# A nanobody against a PTS EIIA domain

The target is a PTS EIIA type-2 domain-containing protein from Planctomycetota: MLLTDLLHPDCIEVPLVCKNKQDAIFQLIDTLAQKHNLTDAQQLKDAVWERENTRTTGMGFHIAIPHGKTSSCDKLIMGVGIPQEPLEFGSVDGKPVKLILLLISPADQTKEHIQVLSAVSRMLVIEDVREAFFHAKEKPEVYDLLVKYQPSD

The starting nanobody is: EVQLVESGGGVVQPGRSLRLSCAASGFTFSSYVMHWVRQAPGKGLEWIGYIDEGGSTFYNPSLKSLVTISRDDSTNTLYLQMNSLRAEDTAIYYCAKNGPRLEDEPPIFFIDYWGKGTLVTVSS

Co-folded model of the target and the binder:
């Protein structure tokens, strides 16, 4: 499963103009819900926000990977946001976030959910990869970086 | 209290090998994913790899031919074997503990404790 199979270019927000952490997550969820014709965006927002409050997904290195599971979609879908300004996220290293990668998964696809989160995390702990995403200015740039750096399994 | 103490750093000639150790205490070592991370002078943190609870490893692709991570759960010790060292491998090397695994999440999601690091200098 390639990460590019999960990400529609319309679900990339560069810049992501947001007020705070919650607004950033909710805007990306609204974008995903609209593109994928999901009827219960609020259920997704509640699931992702509840997960975020359990333990931040600001994993350090200016990266956040908010995520959640829903019964209202039948495939994994991704959104990407590059905040217009570095965003306070409560990250484990105390640094603001420059890249947000949101994952929504079907409630019954836990293995795929874990595999995608693992692939994203492993890709983004590599400094050269992070720096490339941080300098992207447009949606096609972000998409092309995912093509280039995504794990092949 | 979680404690991670790295050792084995020092000055080493290019082309040589070096093994770093990390003594862990204050938690059930065998139950956690462990990481090695390094920081070269003037650079950001560079993740080296992890070893999970079952001994499976995953490495930064740019370093995978140079490093091997192992663990000895009977002595609560994490190891980093580095081979064919180059001047660019000069860095402070940190042992790091992953946080508890949350349900439905991958093992490398969150580092919660860091050692103080051990300096490796590769110089001719």
């Amino acid at each position: 499963m390639l990460l590019t199979d999960l990400l529609h270019p319309d679900c990339i927000e560069v810049p992501l103009v947001c007020k705070n952490k919650q607004d950033a997550i909710f805007q990306l969820i609204d974008t995903l819900a609209q593109k994928h014709n999901l009827t219960d965006a609020q259920q997704l927002k509640d699931a992702v926000w509840e997960r975020e409050n359990t333990r931040t997904t600001g994993m350090g290195f200016h990266i956040a990977i908010p995520h959640g599971k829903t019964s209202s979609c039948d495939k994994l879908i991704m959104g990407v946001g590059i905040p217009q300004e570095p965003l306070e996220f409560g990250s484990v290293d105390g640094k603001p976030v420059k890249l947000i990668l949101l994952l929504i998964s079907p409630a019954d696809q836990t293995k795929e959910h874990i595999q995608v989160l693992s692939a994203v995390s492993r890709m983004l702990v590599i400094e050269d990869v992070r720096e490339a995403f941080f300098h992207a200015k447009e949606k096609p740039e972000v998409y092309d970086l995912l093509v280039k750096y995504q794990p092949s399994d | 209290e979680v404690q991670l103490v790295e050792s084995g750093g020092g000055v080493v000639q290019p082309g040589r090998s070096l093994r770093l150790s990390c003594a862990a205490s204050g938690f059930t070592f065998s139950s956690y994913v462990m990481h090695w991370v390094r920081q070269a002078p003037g650079k950001g943190l560079e993740w080296i790899g992890y070893i999970d609870e079952g001994g499976s490893t995953f490495y930064n692709p740019s370093l995978k031919s140079l490093v091997t991570i192992s663990r000895d759960d009977s002595t609560n010790t994490l190891y980093l074997q580095m081979n064919s060292l180059r001047a660019e491998d000069t860095a402070i090397y940190y042992c790091a503990k992953n946080g508890p695994r949350l349900e439905d999440e991958p093992p490398i999601f969150f580092i919660d404790y860091w050692g103080k690091g051990t300096l490796v200098t590769v110089s001719s």

Numbering is sequential along each chain, with no antibody scheme. The target site has a polar side, with R51, R55, H67 and K69, next to a hydrophobic surface formed by loop residues M59, F61 and I65 and helical residues L117, L124 and V125. The binder's CDR3 spans both, while its CDR2 meets target R122 and its framework leans on target F61, V125 and I126.

All structures and effects here are a structural model's predictions, plausible but untested by experiment.

## CDR3 across the site

Trial 1 makes the edits P100->D/L102->D, which are predicted to be strongly deleterious. The binder keeps its backbone hydrogen bond from position 100 to target R55, but D102 only grazes the arginine that L102 lay against. Acids beside an arginine look attractive, yet they may be a poor exchange for proline's rigidity and leucine's nonpolar surface.

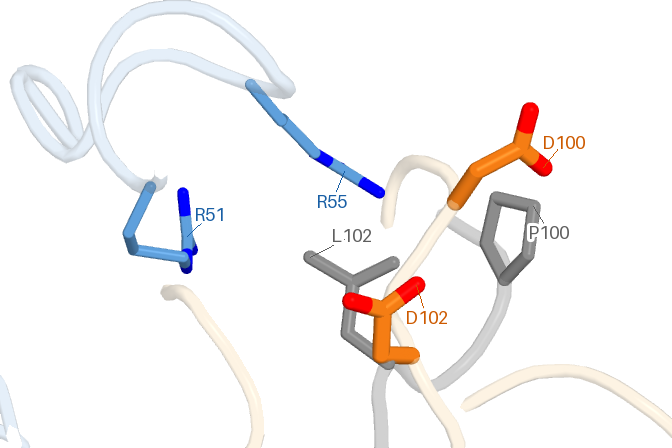
Binder edits P100->D/L102->D near target R51 and R55, with old side chains in gray, new ones in orange and target residues in blue. Dashes in these pictures mark polar contacts in a single prediction; the description keeps to bonds found in a majority of the models.

Trial 2, P106->F, greatly underperforms the starting design in silico. The proline rests against L117 and S118 on a target helix; with phenylalanine, the model cannot place the binder reliably. The larger ring may not fit, or the loop may need proline to hold its turn.

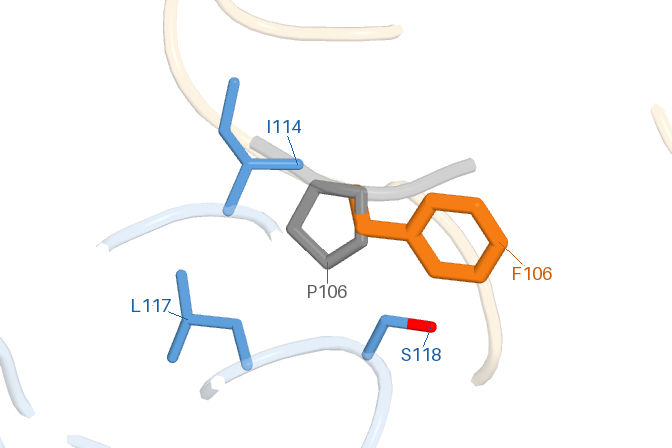
P106->F beside target I114, L117 and S118.

In trial 3, P100->N/D104->L is predicted to impair binding severely. Binder D104 forms a salt bridge with target K69 and touches target T110. Leucine cannot make that charge pair, and asparagine probably loosens the loop, so either edit could explain why no dependable pose emerges.

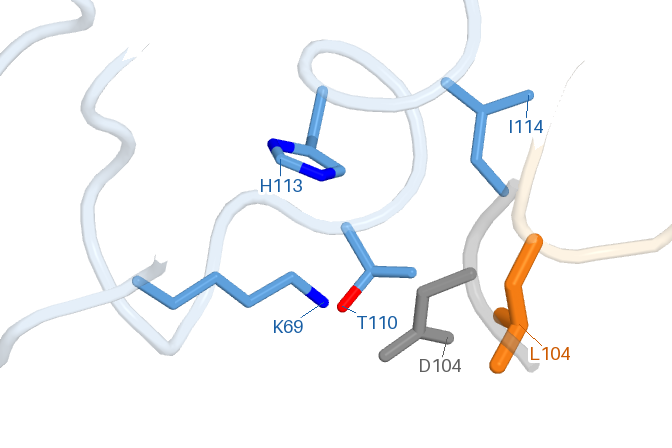
D104->L with target K69, T110, H113 and I114.

Trial 4 tries L102->Y/I108->Q and is predicted to be very harmful. The original side chains lie against target R55 and against target S121 and R122, respectively, whereas the variant's placement is uncertain. Added bulk at 102 or polarity at 108 could be responsible.

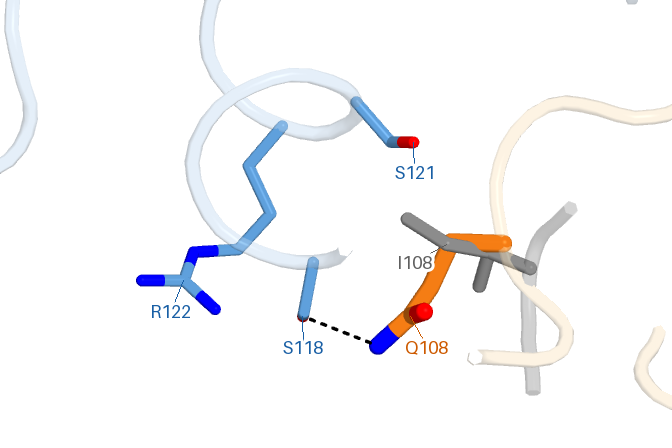
I108->Q next to target S118, S121 and R122.

In trial 5, I108->F is predicted to boost binding. Where isoleucine met target S121 and R122, phenylalanine keeps S121 and reaches M59, I65, H67 and L117. The ring appears to fill the largely nonpolar space between the target's helix and loops. Next door, binder F109 trades target I65 for M59, F61 and V125. This becomes the best design so far.

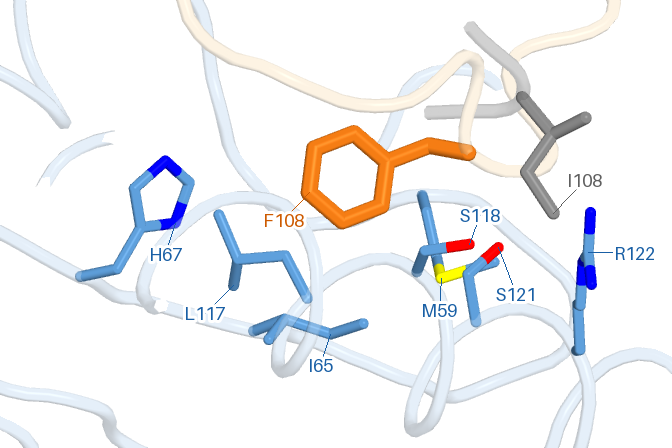
I108->F among target M59, I65, H67, L117, S118, S121 and R122.

## CDR2, CDR3 and the target's arginines

Trial 6, Y50->W/F108->N, is predicted to diminish binding sharply. In CDR2, Y50 began with a hydrogen bond to target R122 but by now only brushes it. Neither W50 nor N108 holds a stable contact. Losing the aromatic packing at 108 is the likelier cause, although the two edits are not separated here.

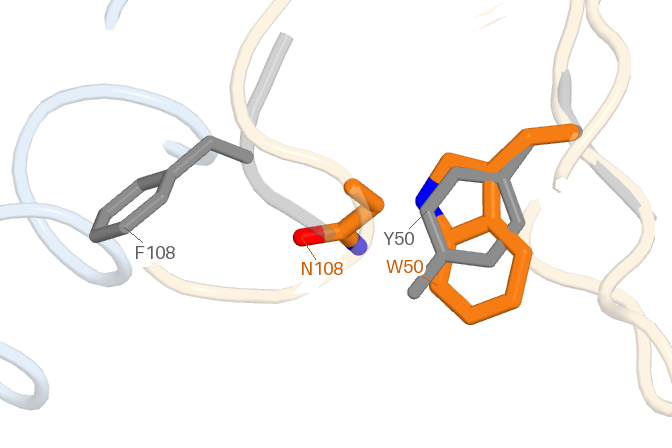
Y50->W/F108->N, with the old binder laid onto the new pose and no target residue near enough to draw.

Trial 7 repeats P100->D/L102->D, now with F108 present, and underperforms the best design so far by a wide margin in silico. The backbone hydrogen bond to target R55 survives, and this time D102 forms a salt bridge with that arginine. The charge pair apparently does not repay the cost, perhaps of lost packing, a looser loop or crowding acids near binder D104 and E105.

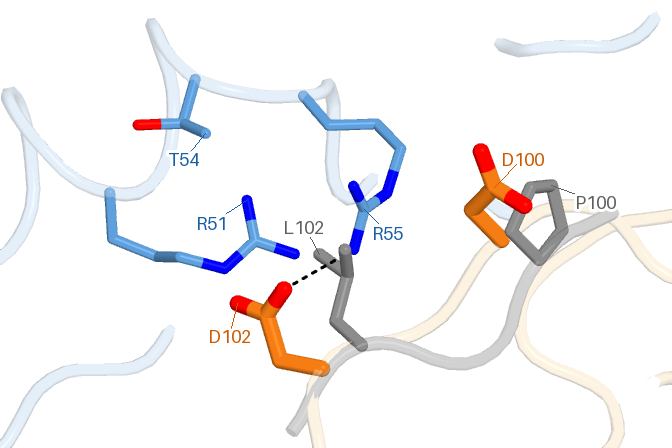
P100->D/L102->D beside target R51, T54 and R55.

The edits in trial 8, E105->V/F110->V, are predicted to be highly deleterious. Binder E105 makes a salt bridge to target R51 and a hydrogen bond to target H67, while binder F110 covers target T56, T57, M59 and V92. Valine offers neither the carboxylate nor the broad ring, and the model finds no convincing arrangement.

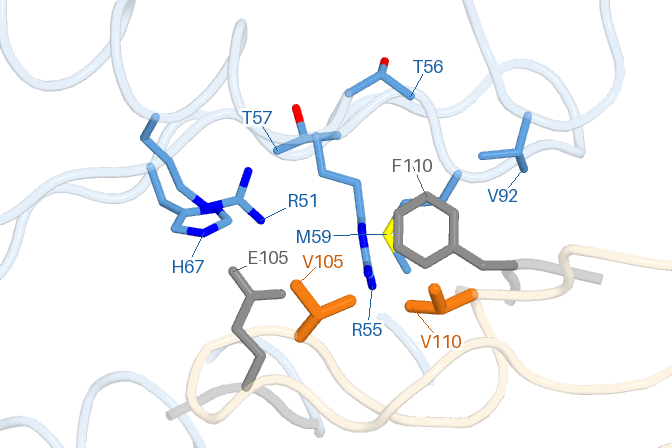
E105->V/F110->V with target R51, R55, T56, T57, M59, H67 and V92.

Trial 9 introduces Y50->W/G99->A, a pair predicted to be beneficial. Position 50 exchanges a glancing contact with target R122 for one with S121, and position 99 stays at the fringe of target R55. Binder F110 regains target R55 and loses T57. These contacts do not really explain the gain, though alanine may stiffen the base of CDR3. Both edits are carried forward.

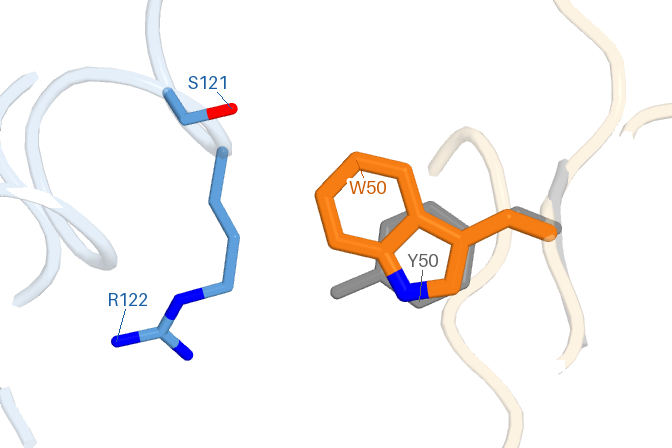
Y50->W near target S121 and R122.

With F58->D/P100->W, trial 10 is predicted to impair binding greatly. Binder F58 in CDR2 lies against target R122, and the P100 backbone bonds to target R55. Aspartate could in principle pair with R122, but the variant has no well-defined pose. Lost ring packing or a distorted CDR3 might account for that.

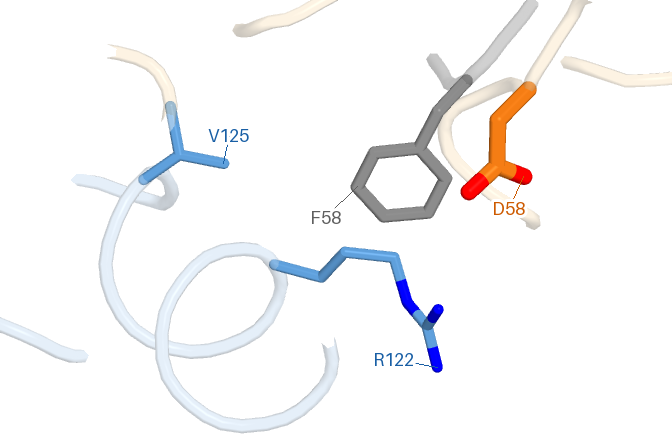
F58->D beside target R122 and V125.

## The acidic and aromatic stretches of CDR3

Trial 11, P100->Y/D104->W, underperforms heavily in silico. Y100 retains the backbone bond to target R55, and W104 spreads over target R51, H67, K69 and H113, but the salt bridge to K69 is gone. Binder L102 also slips from target R55 to R51. Broader contact seemingly cannot make up for losing the charge, the proline or both.

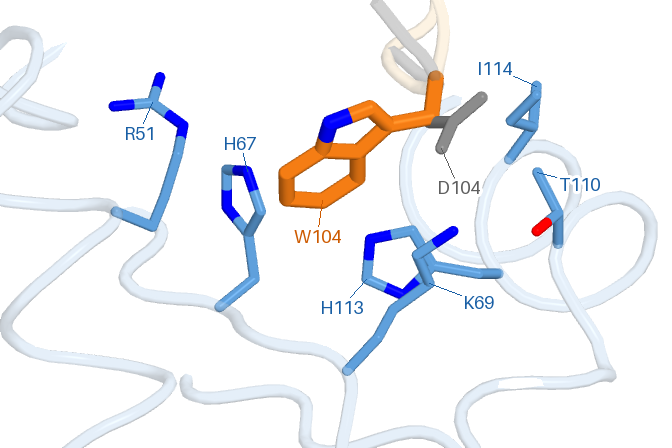
D104->W among target R51, H67, K69, T110, H113 and I114.

In trial 12, L102->Q/E105->A is predicted to be very harmful. Alanine cannot reproduce the glutamate's bonds to target R51 and H67, and glutamine puts a polar group where leucine lay along target R55. The model no longer settles on a binding mode, possibly because the grip on the basic patch is weakened.

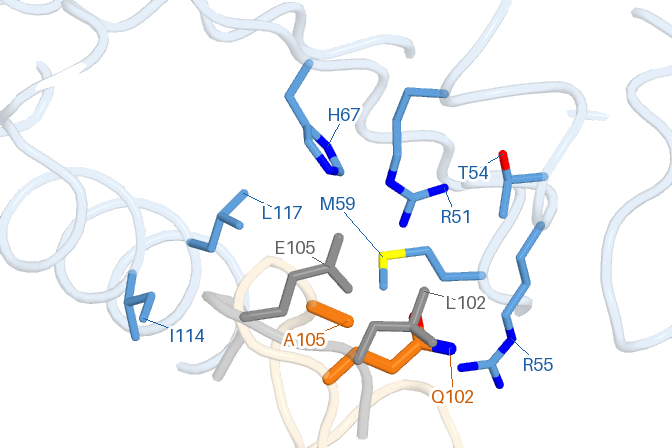
L102->Q/E105->A with target residues including R51, R55 and H67.

Trial 13 combines E105->W/F109->G and is predicted to diminish binding drastically. It removes the same carboxylate along with a ring that contacts target M59, F61, S121, L124 and V125. No trustworthy pose remains, and with both sides of the site disturbed, the loss cannot be assigned to either edit.

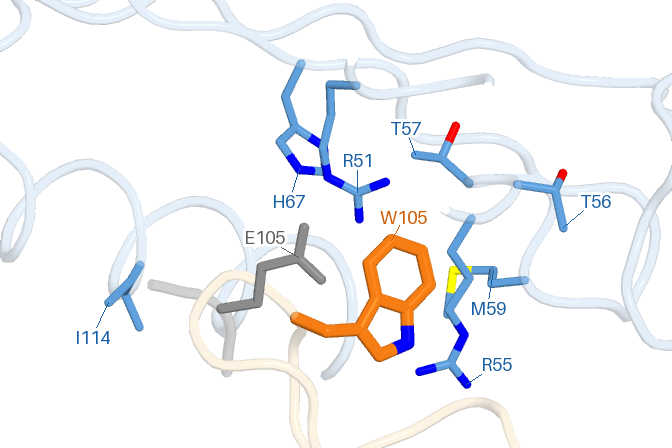
E105->W with target residues including R51, R55, M59 and H67.

In trial 14, F110->N/D112->N is predicted to improve binding. The smaller N110 keeps target M59 and V92 while giving up R55 and T56, and position 112 hardly reaches target V92 before or after. Elsewhere, binder W50 now rests on target R122, and the backbone of binder P107 gains a hydrogen bond to target S121. The binder may be seating better against the helix, though the removed charge could also matter. Both edits join the best design so far.

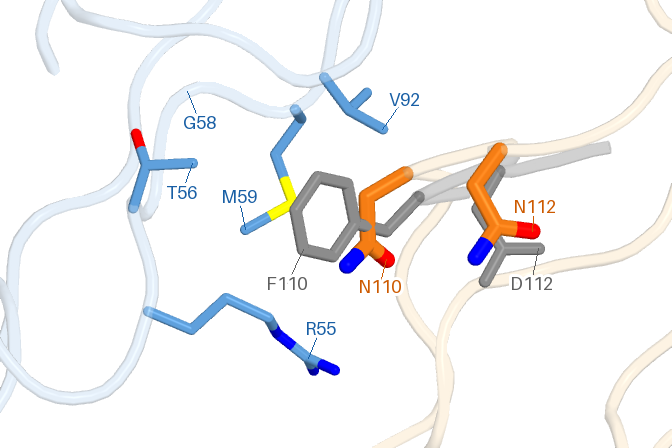
F110->N/D112->N near target R55, T56, G58, M59 and V92.

Trial 15, D104->E, is predicted to be strongly deleterious. Glutamate keeps both the salt bridge to target K69 and the contact with target T110, so the contacts leave this result unexplained. The extra methylene might strain the loop or cost more to immobilize.

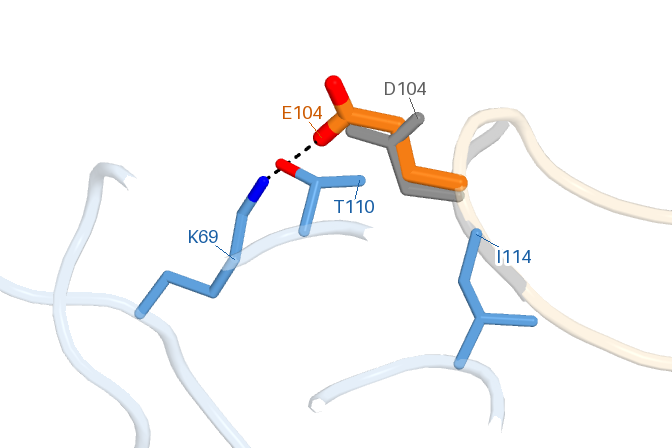
D104->E beside target K69, T110 and I114.

## The whole interface

The best design overall comes from trial 14 and carries Y50->W/G99->A/I108->F/F110->N/D112->N. It far outperforms the start in silico, with a confidently modelled interface.

Its sequence is: EVQLVESGGGVVQPGRSLRLSCAASGFTFSSYVMHWVRQAPGKGLEWIGWIDEGGSTFYNPSLKSLVTISRDDSTNTLYLQMNSLRAEDTAIYYCAKNAPRLEDEPPFFNINYWGKGTLVTVSS

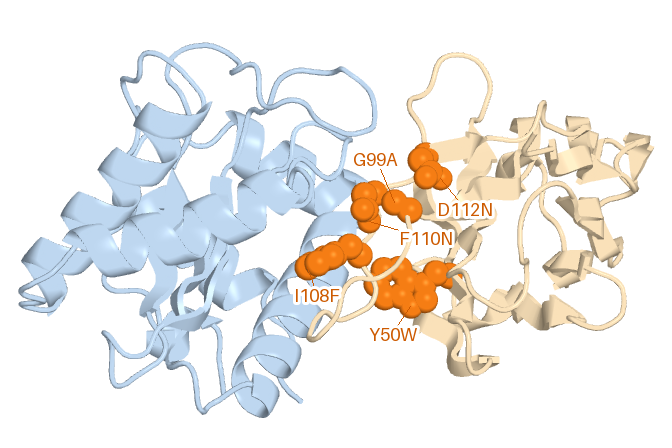
The final complex, with the target in pale blue, the binder in pale orange and side chains that differ from the start as orange spheres.

The predictions favor a CDR3 that brings aromatic rings to the target's hydrophobic surface and precisely placed acids to its basic side. Binder F108, the only improvement isolated by a single edit, sits among target M59, I65, H67 and L117, while binder F109 covers target F61, I63, L124 and V125. Binder E105 pairs with target R51 and H67, and binder D104 with target K69, where even glutamate is a poor substitute.

Around that core, the model favors keeping binder P106 against the helix, P100 and L102 beside target R55, and F58 on target R122, although only P106 is tested alone. Framework residues L45, W47, N60, P61 and W114 cover the target's F61, V125 and I126 edge. Binder W50 with A99, and N110 with N112, are supported only as pairs.

The predictions argue against bulk at binder position 106, and against combinations that put polar residues at 108, add acids at 100 and 102, or remove those at 104 and 105. Neither a new salt bridge nor a wider contact patch is enough in itself to improve predicted binding.